# Redesigning a minibinder against a pyrroline-5-carboxylate reductase domain protein

The target is a bacterial pyrroline-5-carboxylate reductase catalytic N-terminal domain-containing protein.

Target sequence: MTDKLGILGFGKLGTVLGQLAVNAGYDVYIAGPGATDKIALTADILLPQAHLMLAKEVLTQVDIVILAFPLGKYRELDPLLFKNKIVIDAMNYWWETDGRHPEFQDPAVSTSEMVQAHLSQSHVVKAFNHMGYHDLLDYADQSDPKKAIAVAADDVPSRTITAGIVKQFGFQPVILDSLAQGIKLEPGTNVFGADFNRAELLNAINHYFETDFGNEIFQSIKKHL

Starting minibinder sequence: MKFGFIKMSEEEVRKFVEEMFEKYGEEALAELDRFIEINKNRIDEETKKWMKKVIEEKRKKNQ

Co-folded model of the target and the binder:
Amino acid sequence: MTDKLGILGFGKLGTVLGQLAVNAGYDVYIAGPGATDKIALTADILLPQAHLMLAKEVLTQVDIVILAFPLGKYRELDPLLFKNKIVIDAMNYWWETDGRHPEFQDPAVSTSEMVQAHLSQSHVVKAFNHMGYHDLLDYADQSDPKKAIAVAADDVPSRTITAGIVKQFGFQPVILDSLAQGIKLEPGTNVFGADFNRAELLNAINHYFETDFGNEIFQSIKKHL
Amino acid sequence: MKFGFIKMSEEEVRKFVEEMFEKYGEEALAELDRFIEINKNRIDEETKKWMKKVIEEKRKKNQ
Repeated sequence: MTDKLGILGFGKLGTVLGQLAVNAGYDVYIAGPGATDKIALTADILLPQAHLMLAKEVLTQVDIVILAFPLGKYRELDPLLFKNKIVIDAMNYWWETDGRHPEFQDPAVSTSEMVQAHLSQSHVVKAFNHMGYHDLLDYADQSDPKKAIAVAADDVPSRTITAGIVKQFGFQPVILDSLAQGIKLEPGTNVFGADFNRAELLNAINHYFETDFGNEIFQSIKKHL
Repeated sequence: MKFGFIKMSEEEVRKFVEEMFEKYGEEALAELDRFIEINKNRIDEETKKWMKKVIEEKRKKNQ
């Protein structure tokens, strides 16, 4: 039986996650911006095994979908199309490319929580955001030591399923038991881009509030109590 | 089993590049450059050299 996996976003990250998913045996459904003929070349060269179609069509085929497009566009997603889906949020906010957005200027609010609020009838899981696409591809085969990928979510079944996908892609999952903890995985943290093994990743996560960035968040929370 | 190390002969590279160029024209060349970038640490150095060579040959031919 072939499990289906959707990917919205056909940039470098979406492409690599698609390649990992195909190698793991998933039936992959992928969409980029606009009409499918615009990205057919990309698919033929980079991901010929996947089903290229429009985002709306992908969402009719899959129960699990990875978001790998520019985060600034997340409000363009139609929430009705995501009902009851597991939504794996691999996106990051980059103000240089996404523009300045007022909702992203509060350092205490994680971006995945904003995605969850918009896709309120879905189960958002933060995963695959903190390792670069080259490293994801290069380290998927490495078994000594395996690199680790954090999985943050509020919904236990969705978190468990996503941890399974992380394992199938060749990584050691590290569970964060709330979506809010995904803030520890965002750009600027000591986790982001570090390519840790499990022990290193756990250590970095457990010491988040001792970093300059994490301590600023802690002091902000403490102020409002 | 190792995931996806890319090693191709010059002849395999030429076939690949020419098939994509035949199907998509000049836009294939930019996307093949992107293939090299994304997979740069998984492509054999000699294979990478042949790919760049054949892409450039196609660019010059269409000037």

Every structure and outcome here is a computed prediction, with no binding measurement behind it.

## Candidate 1: F3I/L32F

F3I/L32F is a predicted gain for binding over the starting design. In the binder's N-terminal loop, I3 keeps the phenylalanine's contacts with target L20, N23 and D141, gives up L137 and adds a backbone hydrogen bond to D141. On helix 2, F32 rests against target I45, as the leucine did. Binder F16 now reaches I45 too, while binder E37 loses its salt bridge to target K12.

Neither substitution can be credited separately here. Both carry forward into the new parent, the best design so far.

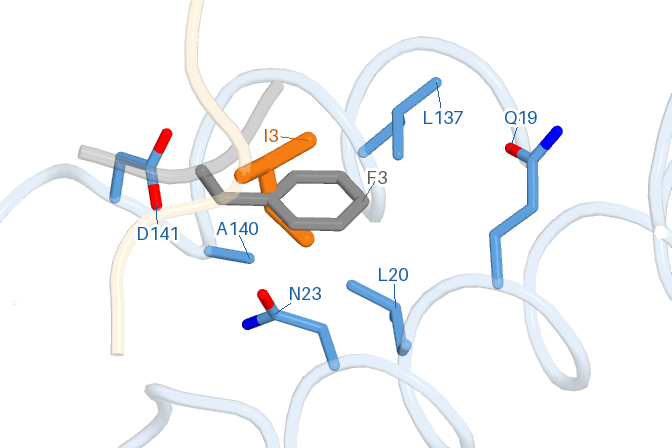
F3I with target Q19, L20, N23, L137, A140 and D141, the old side chain in gray, the new in orange and target residues in blue. The close-ups each come from a single predicted structure, whose polar contacts are dashed; the text counts only contacts that most of the models share.

## Candidate 2: Y24I

The Y24I variant is predicted to bind far less tightly than the parent. Y24, on binder helix 1, lies against target A40, L41 and D44 and hydrogen-bonds to D44. With isoleucine there, the binder cannot be placed reliably on the target. Isoleucine is shorter and has no hydroxyl, so the site probably needs the ring's reach, the hydrogen bond or both. Y24 stays.

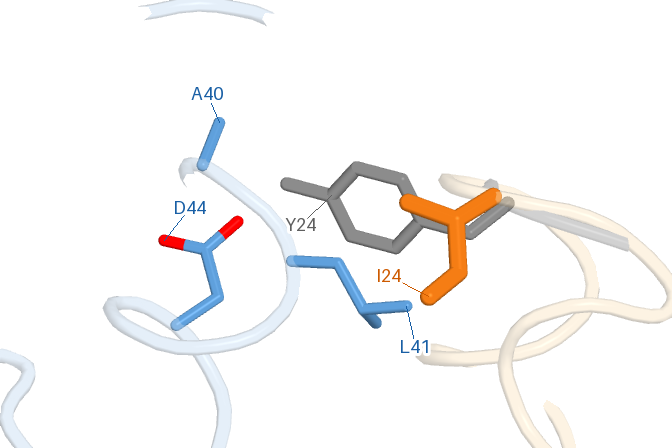
Y24I laid onto the parent's pose, with target A40, L41 and D44.

## Candidate 3: E31V

Predicted affinity goes up with E31V. The glutamate, on binder helix 2, contacts target L41, T42 and I45 and hydrogen-bonds to T42. Valine lets go of T42, keeps L41 and I45, and picks up L46. These partners are all aliphatic, and my reading is that the hydrogen bond does not repay the cost of holding a carboxylate among them. V31 joins the parent.

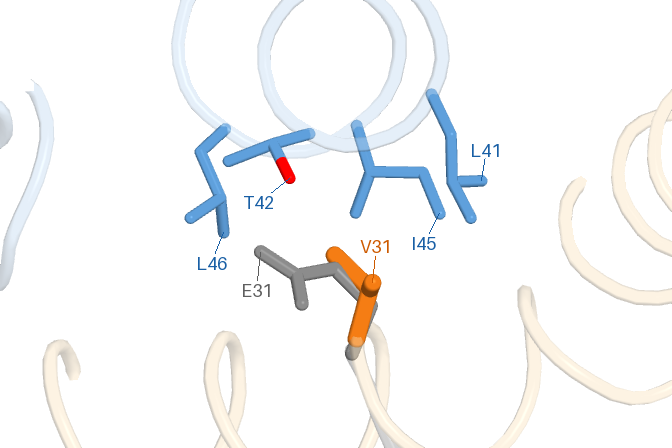
E31V with target L41, T42, I45 and L46.

## Candidate 4: M1F/F32V

With M1F/F32V, computed affinity is greatly diminished versus the parent. In the parent, binder M1 only grazes target N23, while F32 sits against target I45. The variant has no dependable bound arrangement to inspect. Valine may be too short to cover I45, or a ring may fit poorly at the N terminus, and this pair cannot tell us which. Neither is kept.

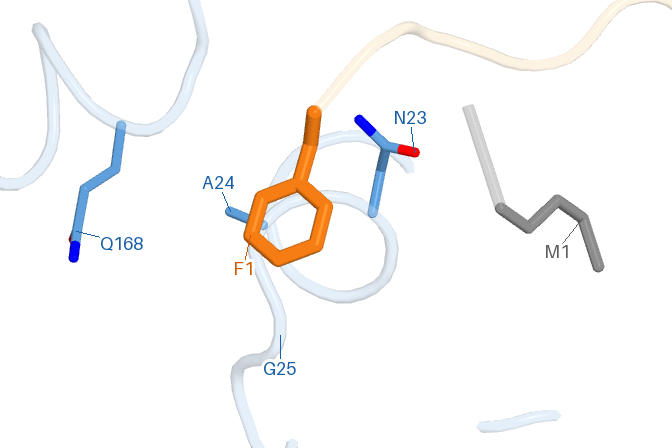
M1F laid onto the parent's pose, with target N23, A24, G25 and Q168.

## Candidate 5: F32L

If the binder is given F32L, it is expected to bind much worse. This restores the starting leucine, which still touches target I45, and binder M1 even gains a contact with target A24, so the contacts alone do not explain the drop. Perhaps the larger ring fills the space beside I45 better or braces the binder's helices. F32 stays, and the reversal suggests that it contributed to the gain in candidate 1.

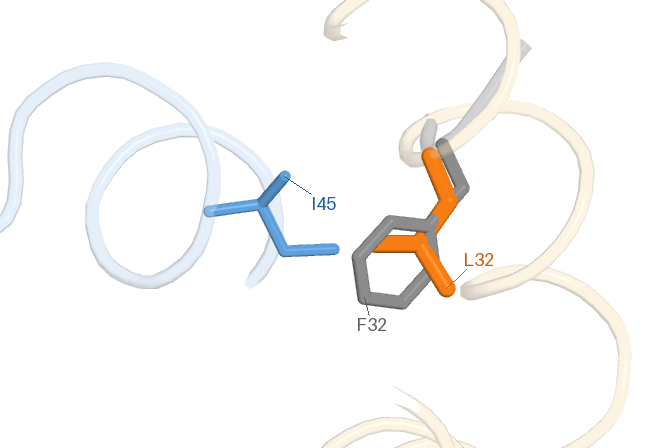
F32L with target I45.

## Candidate 6: K23F

K23F is a large predicted loss for binding. K23, on binder helix 1, forms a salt bridge with target D44, at the edge of the hydrophobic patch around I45. Phenylalanine cannot supply that charge, and the variant finds no convincing position on the target. This edge seems to call for a positive partner, and the parent keeps its lysine.

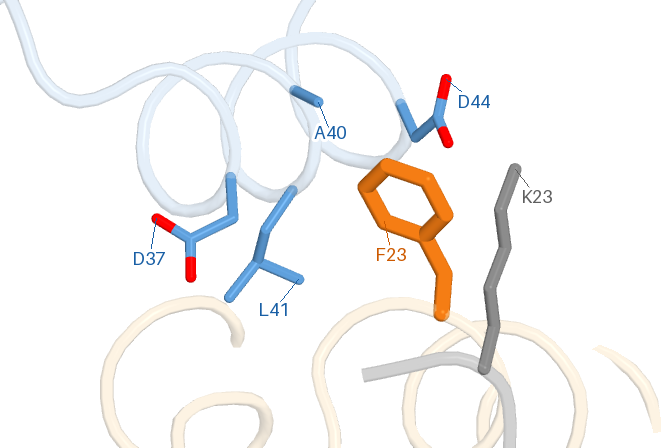
K23F laid onto the parent's pose, with target D37, A40, L41 and D44.

## Candidate 7: R34E/R42E

The R34E/R42E variant is modelled as binding more tightly than the parent. On binder helix 2, R34 hydrogen-bonds to the backbone of target F10 and leans on L46, whereas E34 forms a salt bridge with target K12. In the binder's following loop, E42 keeps the arginine's contact with target L137 but brings a negative charge close to target D138.

Chemically, the salt bridge looks helpful and the like charge costly, though their effects are not separated here. Both substitutions carry forward.

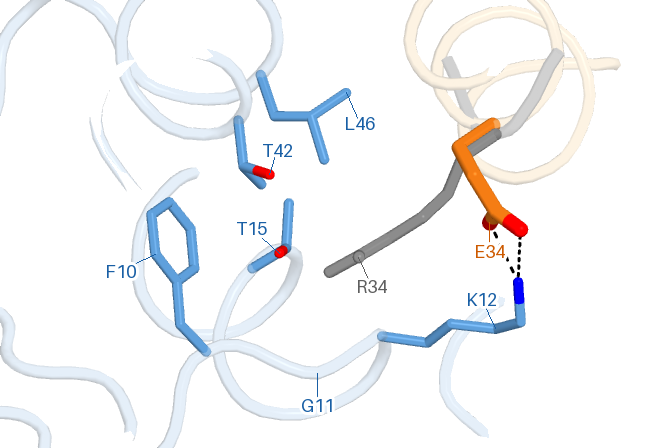
R34E with target F10, G11, K12, T15, T42 and L46.

## Candidate 8: F16W

Predicted affinity is essentially flat with F16W. Either ring at this position on binder helix 1 lies against target I45, and the larger indole finds no new partner. There appears to be room for extra bulk but no reward for it, so F16 stays.

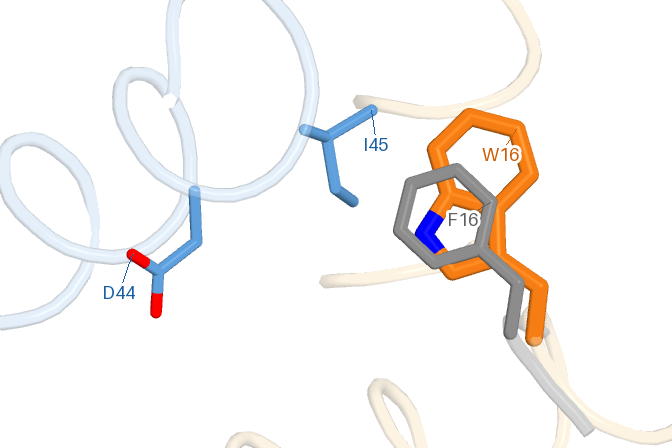
F16W with target D44 and I45.

## Candidate 9: G4Y/M20L

G4Y/M20L leaves computed affinity diminished relative to the parent. G4, in the binder's N-terminal loop, has no consistent partner, while tyrosine reaches target Q19 and L137 and hydrogen-bonds to Q19. On helix 1, however, M20's packing against target I45 gives way to a leucine that only skims D44 and I45, and binder F16 loses I45 as well. Looser packing there plausibly outweighs the new loop contacts. The pair is dropped.

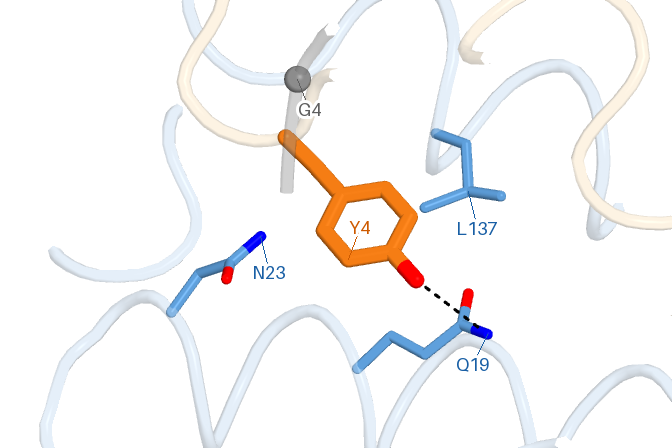
G4Y with target Q19, N23 and L137.

## Candidate 10: G4Y

Given G4Y alone, the binder is expected to bind about as well as the parent. The tyrosine now lies against target N23, L137 and A140, contacts that glycine lacks, but makes no hydrogen bond to Q19. Its changing partners suggest that it has no well-defined pocket, and the neutral result points to M20L as the liability in candidate 9. G4 stays.

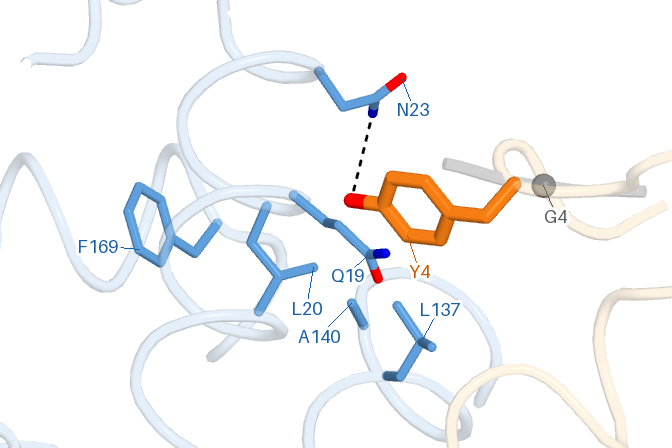
G4Y with target Q19, L20, N23, L137, A140 and F169.

## Candidate 11: F32L/F35V

F32L/F35V is a heavy loss for predicted binding. Both rings on binder helix 2 contact target I45, and F35 also covers L46. Shrinking them together leaves no trustworthy model of the complex. Since F32L is already very damaging alone, we learn little about F35V itself. The parent keeps both phenylalanines.

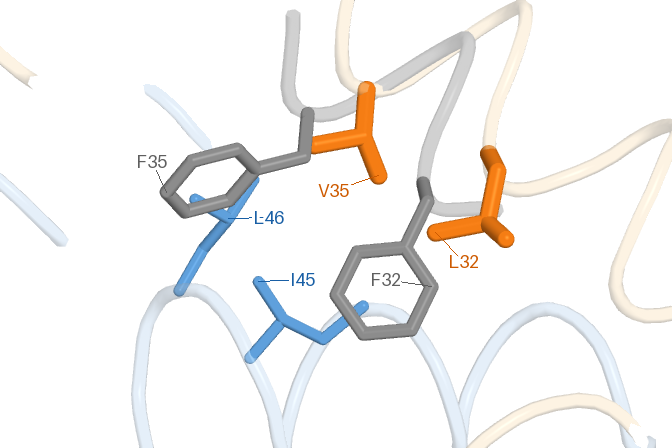
F35V and F32L with target I45 and L46.

## Candidate 12: M20L

The M20L variant is predicted to bind much less tightly than the parent. Leucine does contact target I45 this time, as methionine does, but binder F16 again loses its hold on I45. I suspect that the flexible, unbranched methionine lets its helix 1 neighbour settle against the target in a way that branched leucine does not. Why the loss is milder alongside G4Y is uncertain, though the tyrosine's contacts may partly compensate. M20 stays.

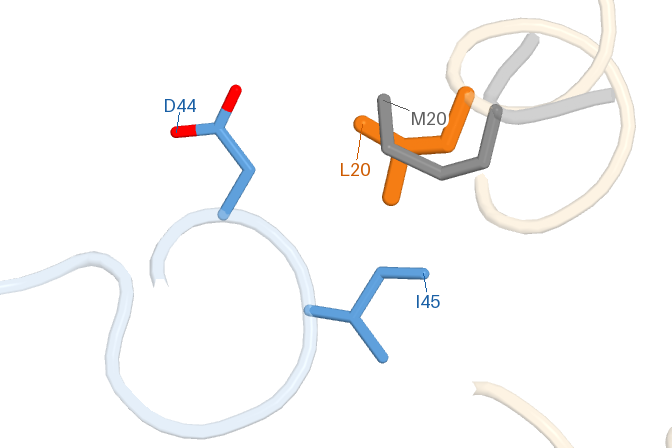
M20L with target D44 and I45.

## Candidate 13: F35G/K40T

Predicted affinity falls sharply with F35G/K40T. In the parent, binder F35 covers target I45 and L46, and binder K40, in the loop after helix 2, rests on target H134. The variant's placement is too uncertain to assign contacts. Glycine removes the ring and tends to destabilize helices, while threonine has less reach than lysine, so either could contribute. Neither is adopted.

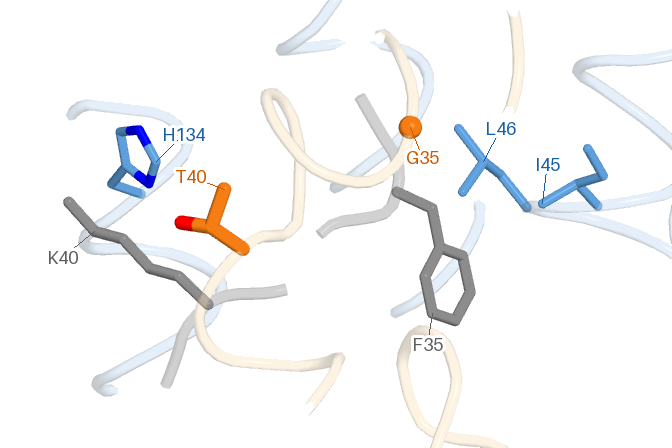
F35G and K40T with target I45, L46 and H134.

## Candidate 14: V31E/I38H

For V31E/I38H, modelled affinity is far below the parent's. On binder helix 2, V31 contacts target L41, I45 and L46, while I38 lightly brushes a broad surface that includes target K12, V16, Y133 and H134. No reliable complex emerges for the variant. Returning glutamate to position 31 undoes an earlier gain and probably explains some of the loss, leaving the histidine's share unknown. The parent is unchanged.

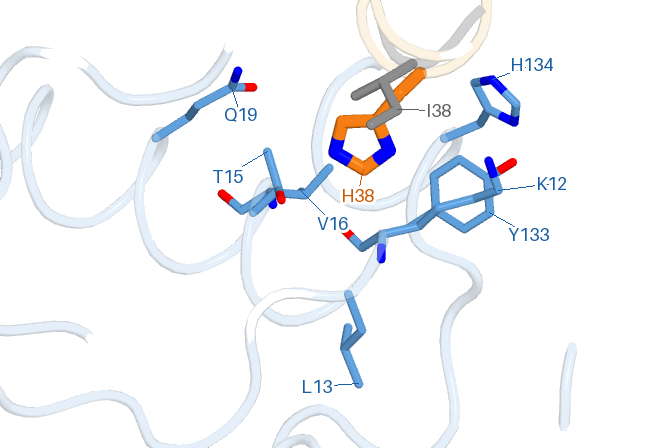
I38H laid onto the parent's pose, with target K12, L13, T15, V16, Q19, Y133 and H134.

## Candidate 15: E42I

If the binder receives E42I, it is expected to bind the target better. Isoleucine keeps this loop position against target L137 and removes the negative charge beside target D138, which plausibly relieves repulsion and gives the leucine a nonpolar partner. The binder's N-terminal loop may also contribute, since M1 gains a backbone-to-backbone hydrogen bond with target D138 and F5 settles against target N23. I42 enters the parent.

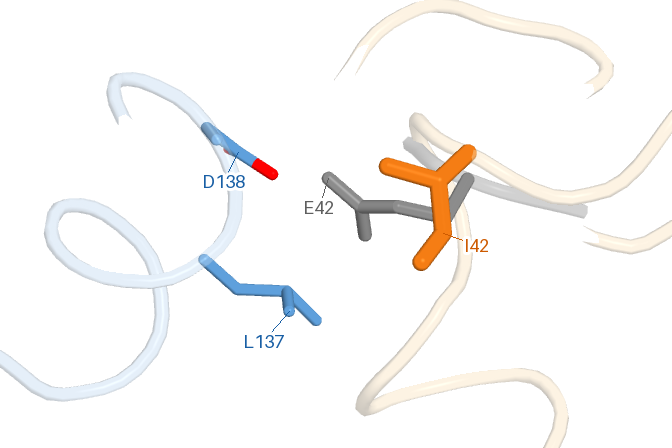
E42I with target L137 and D138.

## Candidate 16: K40R

K40R is a predicted loss for binding. Locally it looks attractive: arginine keeps this loop position against target H134 and adds a hydrogen bond to it, and binder E37 gains packing there too. But binder M1 loses its packing with target L137 and its backbone hydrogen bonds to L137 and D138. That more distant loss may outweigh the local gain. K40 stays.

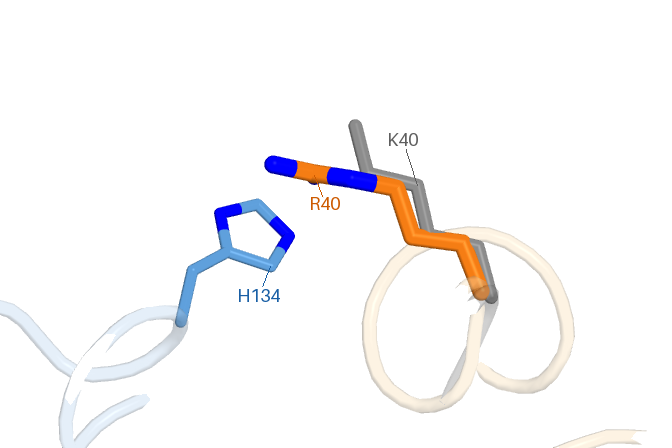
K40R with target H134.

## Candidate 17: N39K

The N39K variant is computed to bind about as tightly as the parent. N39, on binder helix 2, makes only glancing contact with target Q19 and L137. Lysine lies against L137 and hydrogen-bonds to Q19 and to the backbone of target L46, and binder M1 also gains contact with Q19. In exchange, M1 loses its backbone hydrogen bond to target D138, and binder E34 loses both its salt bridge with target K12 and its contact with L46. The changes appear to cancel, and N39 stays.

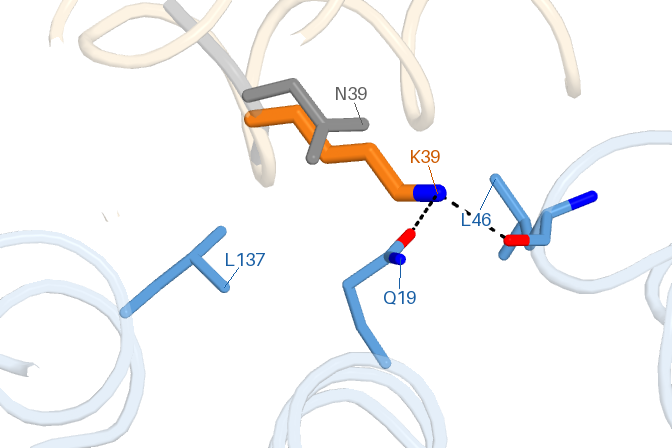
N39K with target Q19, L46 and L137.

## Candidate 18: K7G

Predicted affinity drops steeply with K7G. Neither residue at this position in the binder's N-terminal loop makes lasting contact with the target, so the effect is presumably indirect. Binder M1 loses its packing with target L137 and its backbone hydrogen bonds to L137 and D138. New contacts from binder M1, I3 and I38 to target A140, Q19 and K12, respectively, apparently do not compensate. Glycine may loosen the loop that positions the N terminus. K7 stays.

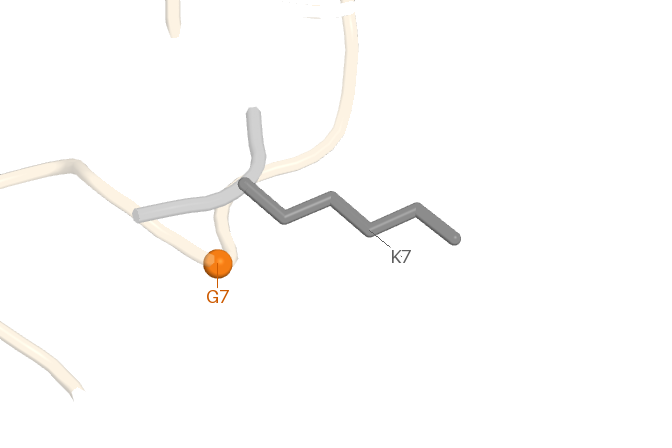
K7G, with no target residue near enough to be drawn.

## The best design and what the target wants

The best design is candidate 15, which carries F3I/E31V/L32F/R34E/R42I relative to the start. It is predicted to bind far better than the starting design, and its interface is modelled with confidence.

Final sequence: MKIGFIKMSEEEVRKFVEEMFEKYGEEALAVFDEFIEINKNIIDEETKKWMKKVIEEKRKKNQ

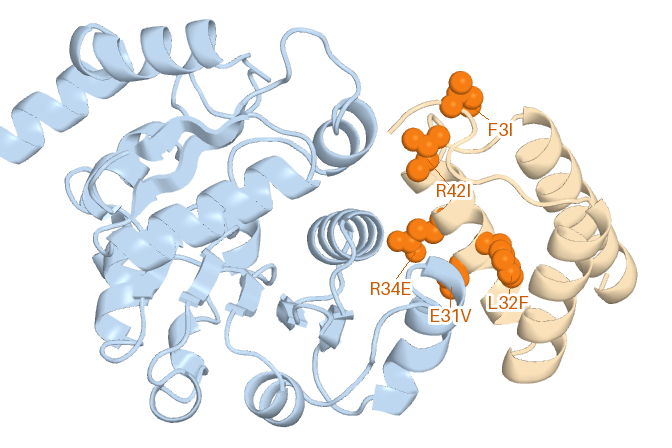
The whole final complex, with the target in pale blue, the binder in pale orange and side chains that differ from the start as orange spheres.

The predictions favor close hydrophobic cover of the target patch formed by L41, I45 and L46, supplied by binder F16, M20, V31, F32 and F35. Shape matters here: methionine at 20 and phenylalanine at 32 both do much better than leucine, while position 16 accepts tryptophan. Valine is preferred to glutamate at 31. F35 looks worth keeping from its contacts, although it is never changed alone.

Around that patch, the predictions favor matched polar partners, with binder K23 and Y24 engaging target D44. Binder E34 pairs with target K12, though its benefit is not isolated. On the target helix bearing H134, L137 and D138, they favor lysine over arginine at binder position 40 and nonpolar isoleucine over glutamate at 42, while binder N41 hydrogen-bonds to D138. They also appear to favor an N terminus held in place, with binder M1 bonded backbone to backbone with target L137, D138 and A140.

The changes to avoid, on these predictions, are smaller or differently shaped side chains at 20, 24 and 32, loss of the charge at 23, acids beside the hydrophobic patch or target D138, and glycine at 7. Extra contacts from binder positions 4, 39 and 40 bring no predicted gain, so judge each new contact together with what it displaces elsewhere.